# Side-chain replacements in a nanobody modelled against a HigA-family antidote protein

The starting design was a 120-residue nanobody (VHH) that sat against a largely helical surface of its target, a HigA-family addiction module antidote protein, mainly through CDR2 and CDR3.

Target sequence: MKNGMRPIHPGEILREDYLAPLEMSANALAKAIGVTPARINEIVREERGITADTALRLAKYFGGNAKFWLNLQTTYELRLAETQDTHFLDKIMPLAFS

Starting design: QVQLVESGGGMVQPGGSLRLSCAASGFAFSKHSMSWVRRAPGKGPEWVSSILRIEDYTLYADSVKGRFTISRDNAKNTLYLQMNSLKPEDTALYYCAKMLVPGVLKGGDWGQGTQVTVSS

The predicted pose of the binder on its target:
């Protein structure tokens, strides 16, 4: 997979575009938005996705909107699925003649 | 020293178009996500659009989606905002910013702004 087309986990964006430039730890963010440190640490380690609850809290804290985070998550999930074995799709016949 | 210089503002009638530019220097432009932020008279900053350092992602506020297009030219260290179908409520001082979190930005992370005035 080319580097520019790899699945990009929302945790990479949170880590590299938010926390690192702000010199903010995952634990400090967790405290600021009222969630467990485990949730934020797992997200920045790319082991956990961003849910609607997390997206709302991040949008409140950093500004912007929750859809930003959810779009990142959805794009990641789709890209990841596309990089895996999709032979099962070949068995699905498109609905023709509607 | 980080410098961001916005240009391309002006007065335009409703329905018109403008293209804003932001010349960047003093940092590795291509390694930073960039944003446009605006301040209408008597109001606080409003996020308009962002382009991530990962070029597949552009983001827009609901109020401008479908009308504005953010882009960048890394070879020229320049950020752009193409604004179409302009409305009186788009009247504001437009700033470019080198971070995705404009609400926490301080001086030095914003340009001085370029005025856009939409009036009939």
């Amino acid at each position: 997979m080319k580097n520019g087309m790899r699945p990009i986990h929302p945790g990479e964006i949170l880590r590299e575009d938010y926390l690192a430039p702000l010199e903010m730890s995952a634990n400090a963010l967790a405290k600021a938005i009222g969630v467990t440190p485990a949730r934020i640490n797992e997200i920045v380690r790319e082991e956990r996705g961003i849910t609607a609850d997390t997206a709302l809290r991040l949008a409140k804290y950093f500004g912007g909107n929750a859809k930003f985070w959810l779009n990142l998550q959805t794009t990641y999930e789709l890209r990841l699925a596309e990089t895996q074995d999709t032979h099962f799709l070949d068995k699905i016949m498109p609905l023709a003649f509607s | 020293q980080v410098q961001l210089v916005e240009s391309g503002g002006g007065m335009v009638q409703p329905g018109g178009s403008l293209r804003l530019s932001c010349a960047a220097s003093g940092f590795a432009f291509s390694k930073h996500s960039m944003s446009w932020v605006r301040r209408a008279p008597g109001k606080g900053p409003e996020w308009v659009s962002s382009i991530l350092r990962i070029e597949d992602y552009t983001l827009y506020a609901d109020s401008v989606k479908g009308r504005f297009t953010i882009s960048r030219d890394n070879a020229k260290n320049t950020l752009y905002l193409q604004m179409n179908s302009l409305k009186p409520e788009d009247t504001a001082l437009y700033y470019c910013a080198k971070m995705l979190v404009p609400g926490v930005l301080k001086g030095g992370d914003w340009g001085q702004g370029t005025q856009v005035t939409v009036s009939s």

In the binder's CDR2, L52 rested on target I13 and F68, I54 on I8, Y57 on L72 and T75, and L59 on F68. Target D17 formed a salt bridge with binder R53 and a hydrogen bond with S33 of CDR1. In CDR3, L100 lay against target D17 and Y18, and V101 against Y18. Numbering is sequential along each chain and follows no antibody scheme.

All structures and binding effects were computed rather than measured. Each trial applied script-chosen replacements to the best binder so far, called the working design, and was compared with it.

## 1. D56→E

Binder D56, in CDR2, had no stable contact with the target. For D56→E, the predicted binding verdict was favorable, and the replacement was carried forward.

E56 only grazed target G4, but the pose shifted: binder L52 reached target D17, Y57 reached target I13, and R53 came near the target's similarly charged R6. The gain may have come from this repositioning, since the glutamate's own contact explained little.

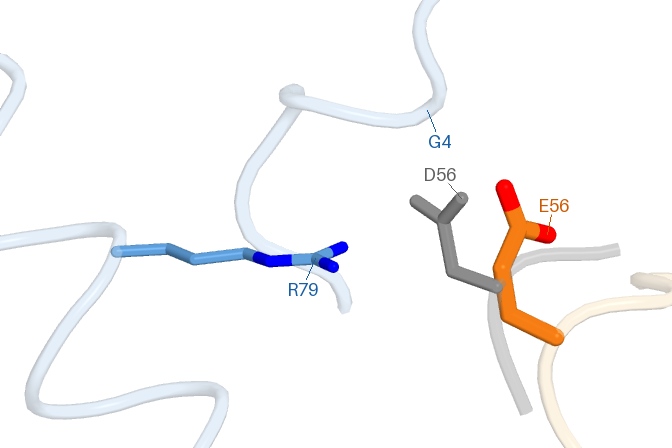
D56→E is shown with target G4 and R79, with the old side chain in gray, the new one in orange and target residues in blue. Here and below, any dashes link polar atoms that lie close in one sampled model; the text counts only contacts that most of the models share.

## 2. R53→Q

Binder R53, in CDR2, formed salt bridges with target E12 and D17, lay against E16 and D17, and made a backbone hydrogen bond to D17. With R53→Q, the binder's modelled hold was looser, and arginine was retained.

The variant could not be placed reliably. Glutamine is polar but neutral, so it probably could not replace the attraction to this acidic patch.

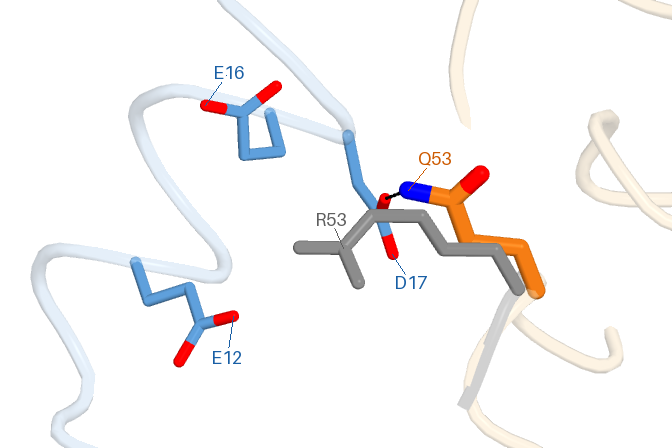
R53→Q is shown with target E12, E16 and D17.

## 3. S33→T and V101→A

Binder S33 hydrogen-bonded to target D17, while V101 rested on target Y18 and L22. Together, S33→T and V101→A were a predicted improvement on the working design, and both were kept.

T33 only brushed target D17, A101 preserved both of valine's contacts, and binder Y57 gained target M5. A smaller residue at 101 may have let CDR3 settle more comfortably, but neither replacement was tested alone.

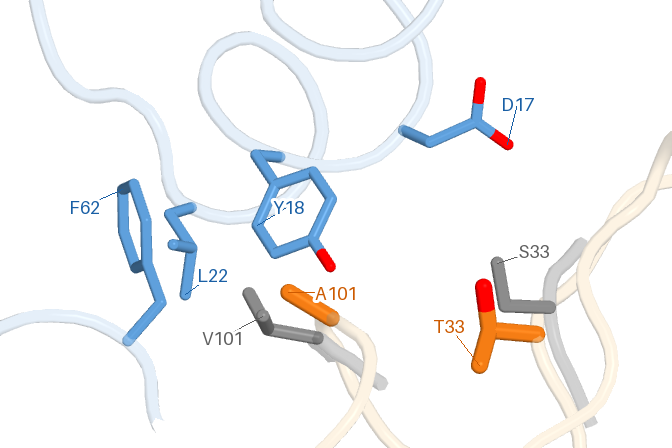
V101→A and S33→T are shown with target D17, Y18, L22 and F62.

## 4. R53→H

Binder R53 still paired with target E12 and D17 and lay along E16. R53→H was expected to impair binding severely and was discarded.

H53 hydrogen-bonded to target D17 but formed neither salt bridge, and binder Y57 lost target M5 and I8. Histidine, shorter and mostly uncharged, probably could not span the two carboxylates.

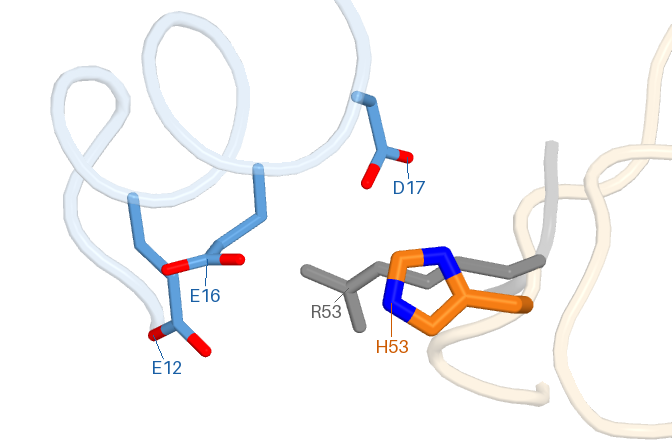
R53→H is shown with target E12, E16 and D17.

## 5. Y57→K

Binder Y57, in CDR2, covered the nonpolar target residues M5, I8, I13 and L72. For Y57→K, the computed verdict was strongly unfavorable, so tyrosine stayed.

Of those partners, K57 kept only L72, and its charge approached target R79. Binder I54 gained target I13, but R53 lost its salt bridge to target E12 and its packing against D17. Lost hydrophobic coverage and charge repulsion probably both contributed.

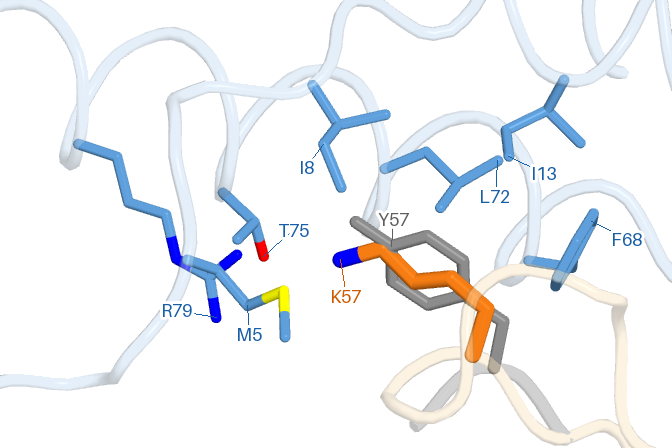
Y57→K is shown with target M5, I8, I13, F68, L72, T75 and R79.

## 6. E56→D and L100→Y

Binder E56 by now touched target M5 and formed a salt bridge with R79, while binder L100 rested on target L22. With E56→D and L100→Y, the predicted hold was much looser, and neither was kept.

D56 merely grazed target M1, and Y100 met target P21 instead of L22. Binder T33 and I54 gained contacts, but R53 lost target E12 and Y57 lost target M5. The shorter acid, the bulkier ring or both may have unsettled the interface.

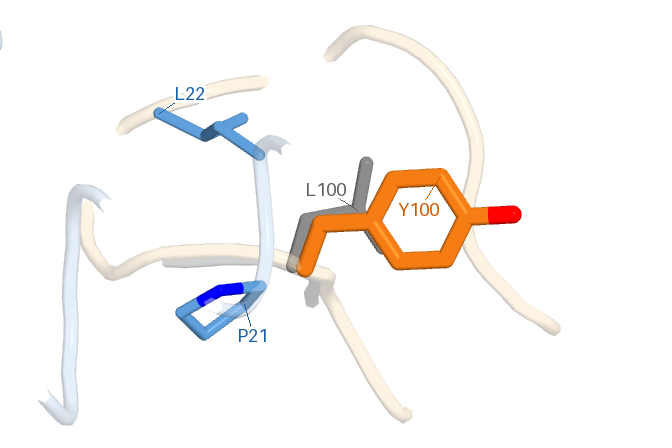
L100→Y is shown with target P21 and L22.

## 7. A101→H

Binder A101, in CDR3, nestled against target Y18 and L22. A101→H was a large predicted regression from the working design and was dropped.

No dependable pose emerged. Because alanine and valine had both been accommodated, the imidazole was plausibly too large or too polar for this spot.

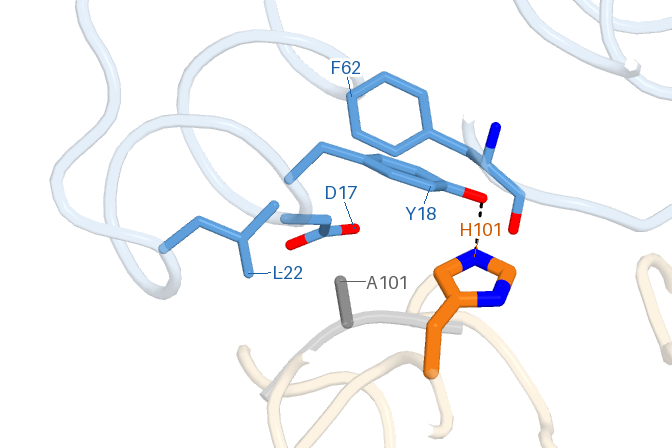
A101→H is shown with target D17, Y18, L22 and F62.

## 8. R53→K

Binder R53 bridged target E12 and D17, and R53→K preserved its positive charge. The replacement was predicted to impair binding, so arginine remained.

K53 only skimmed target E16 and D17, without salt bridges. Charge alone thus seemed insufficient, perhaps because arginine's longer reach and broad guanidinium group engage two acids more readily.

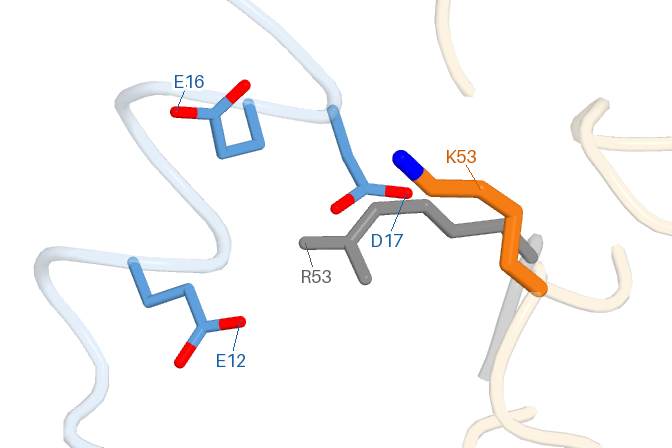
R53→K is shown with target E12, E16 and D17.

## 9. R53→S and P102→N

Binder R53 engaged the target's acidic patch, and P102, in CDR3, lay on target Y18. For R53→S with P102→N, the modelled verdict was strongly unfavorable, and the pair was set aside.

The variant's placement was uncertain. Serine lacks arginine's reach and charge, and asparagine lacks proline's rigid, nonpolar ring, so either could have contributed.

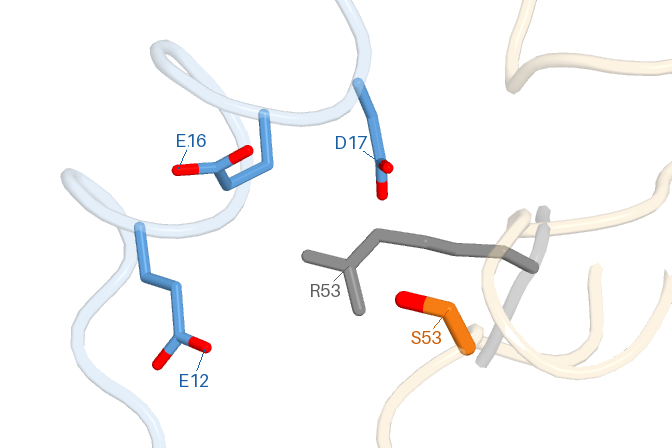
R53→S is shown with target E12, E16 and D17.

## 10. L52→K and Y57→W

Binder L52 touched target I13 and D17, while Y57 covered target M5, I8, I13 and L72. With L52→K and Y57→W, the computed hold was far looser, and the working design stood.

There was no reliable pose to inspect. Burying a charge beside target I13 may have been costly, or tryptophan may have crowded the site, but the two effects could not be separated.

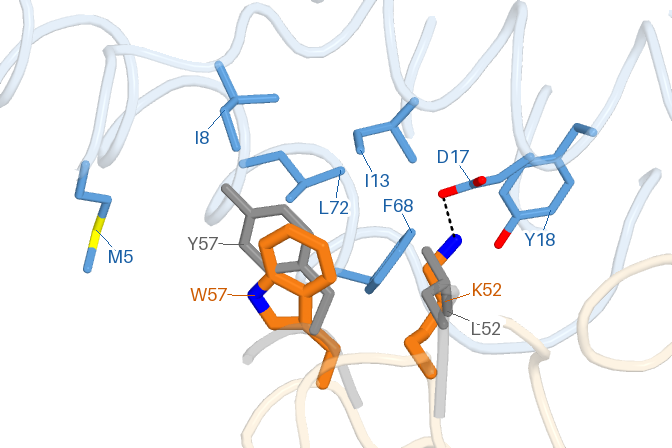
Y57→W and L52→K are shown with target M5, I8, I13, D17, Y18, F68 and L72.

## 11. G103→M

Binder G103, in CDR3, made no persistent target contact. G103→M brought essentially no predicted change from the working design and was not adopted.

M103 reached target loop residues G63 and G64, while binder E56 lost target M5. That loss, or the cost of ordering a flexible side chain, may have offset the added packing.

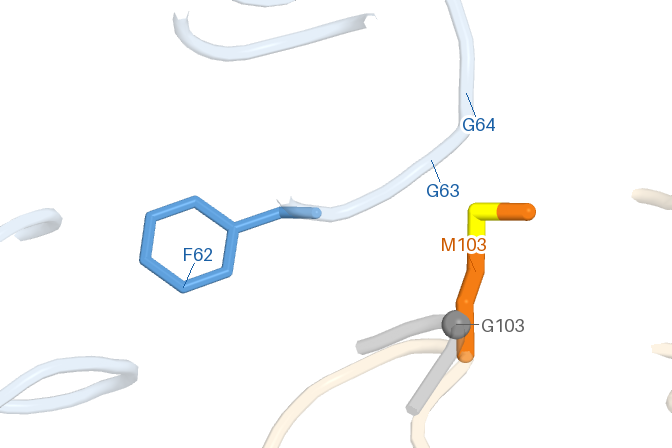
G103→M is shown with target F62, G63 and G64.

## 12. E56→G and V104→L

Binder E56 contacted target M5 and R79, whereas V104, in CDR3, scarcely reached target L22. E56→G with V104→L was expected to impair binding, and both were discarded.

L104 settled against target L22, but G56 had no lasting contact. Losing the salt bridge and making CDR2 more flexible possibly outweighed the new packing, although leucine's own effect was not isolated.

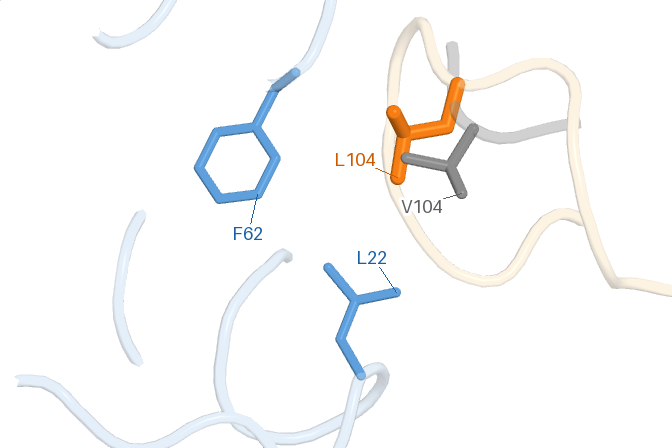
V104→L is shown with target L22 and F62.

## 13. R53→Y and T58→Y

Binder R53 paired with target E12 and D17, and T58, also in CDR2, lightly touched target F68. For R53→Y with T58→Y, the predicted verdict was strongly unfavorable, and neither was retained.

The complex could not be modelled with confidence. Removing arginine was a likely cause, given the single replacements there, but the ring at 58 may also have mattered.

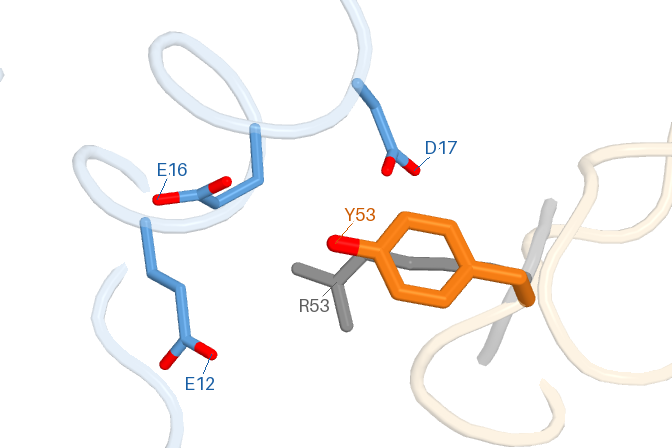
R53→Y is shown with target E12, E16 and D17.

## 14. R53→Y and E56→I

Binder R53 formed salt bridges with target E12 and D17, and E56 formed one with target R79 while touching M5. With R53→Y and E56→I, the modelled hold was much looser, and the pair was dropped.

No trustworthy pose resulted. Both new side chains were uncharged, which presumably removed CDR2's charge pairing with the target at two places.

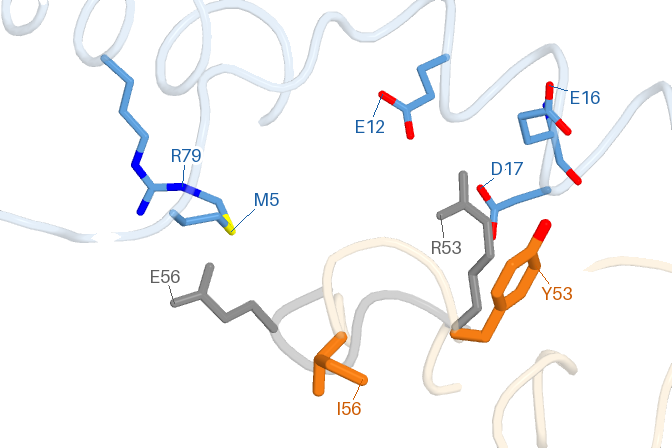
R53→Y and E56→I, laid onto the earlier design's pose, are shown with target M5, E12, E16, D17 and R79.

## 15. G103→V

Binder G103 still lacked a steady partner on the target. G103→V was a large predicted improvement on the working design and was carried forward.

V103 lay against target G63 and G64. Binder L52 gained target F68, while Y57 lost target M5. Methionine had reached the same glycines without benefit, so those contacts alone did not explain the gain. Compact, β-branched valine may have fitted the exposed backbone more closely or stiffened CDR3.

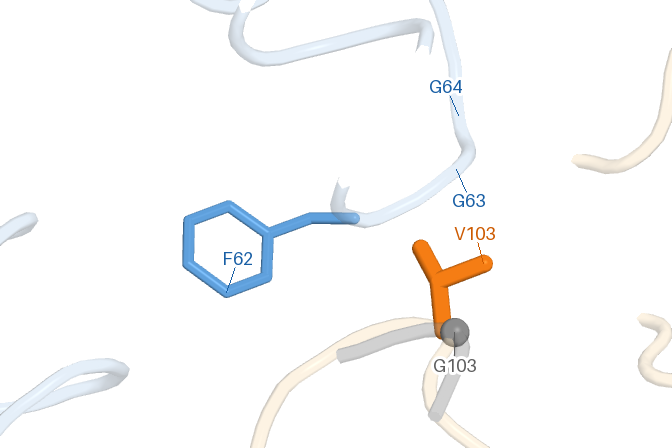
G103→V is shown with target F62, G63 and G64.

## 16. L52→F and P102→L

Binder L52 now touched target I13, D17 and F68, and P102 rested on target Y18. L52→F with P102→L was predicted to impair binding severely, and neither was kept.

F52 kept leucine's partners and added target Y18, whereas L102 made no stable contact. Binder T33 and R53 gained contacts and L100 moved from target L22 to Y18, but A101 lost target Y18 and V103 lost target G63. The larger ring, the missing proline or both probably displaced CDR3.

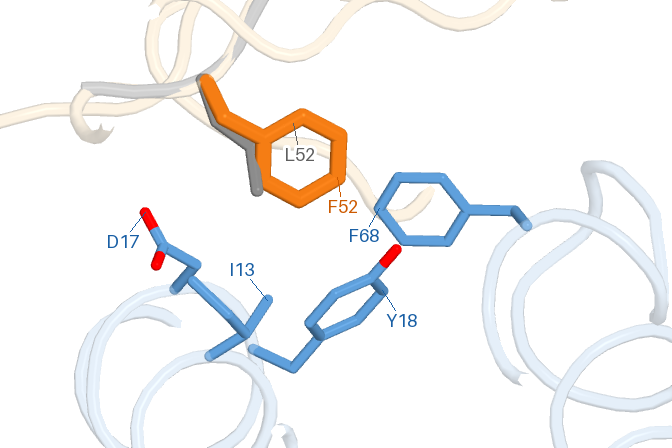
L52→F is shown with target I13, D17, Y18 and F68.

## The final design and what the target favored

The best design came from trial 15 and carried S33→T, D56→E, V101→A and G103→V. Its predicted binding was far better than that of the starting design, and its interface was modelled with confidence.

Final design: QVQLVESGGGMVQPGGSLRLSCAASGFAFSKHTMSWVRRAPGKGPEWVSSILRIEEYTLYADSVKGRFTISRDNAKNTLYLQMNSLKPEDTALYYCAKMLAPVVLKGGDWGQGTQVTVSS

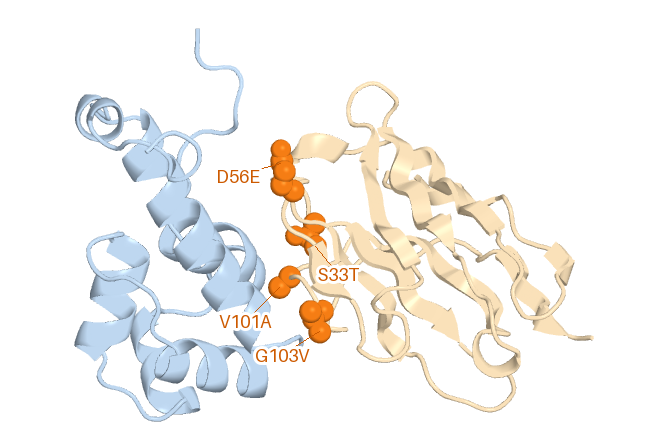
The final complex is shown with the target in pale blue, the binder in pale orange and the side chains that differ from the start as orange spheres.

In CDR2, the predictions favored arginine at binder position 53, paired with target E12 and D17 despite the nearby R6. Around it lay a hydrophobic face: binder L52 on target I13, D17 and F68, I54 on I8, L59 on F68, and the aromatic Y57 across I8, I13 and L72. Binder positions 54 and 59 were never varied. Glutamate was preferred to aspartate at 56, although it was not among the final interface contacts.

In CDR3, the predictions favored nonpolar side chains of modest size: binder L100 on target L22, A101 on Y18 and L22, P102 on Y18, and especially V103 against G63 and G64, where the longer methionine brought no benefit.

The predictions argued against replacing binder R53, even with lysine, and against lysine at 57 or histidine at 101. With less certainty, because these replacements came in pairs, they also disfavored lysine or phenylalanine at 52, tryptophan at 57, tyrosine at 100 and the loss of proline at 102.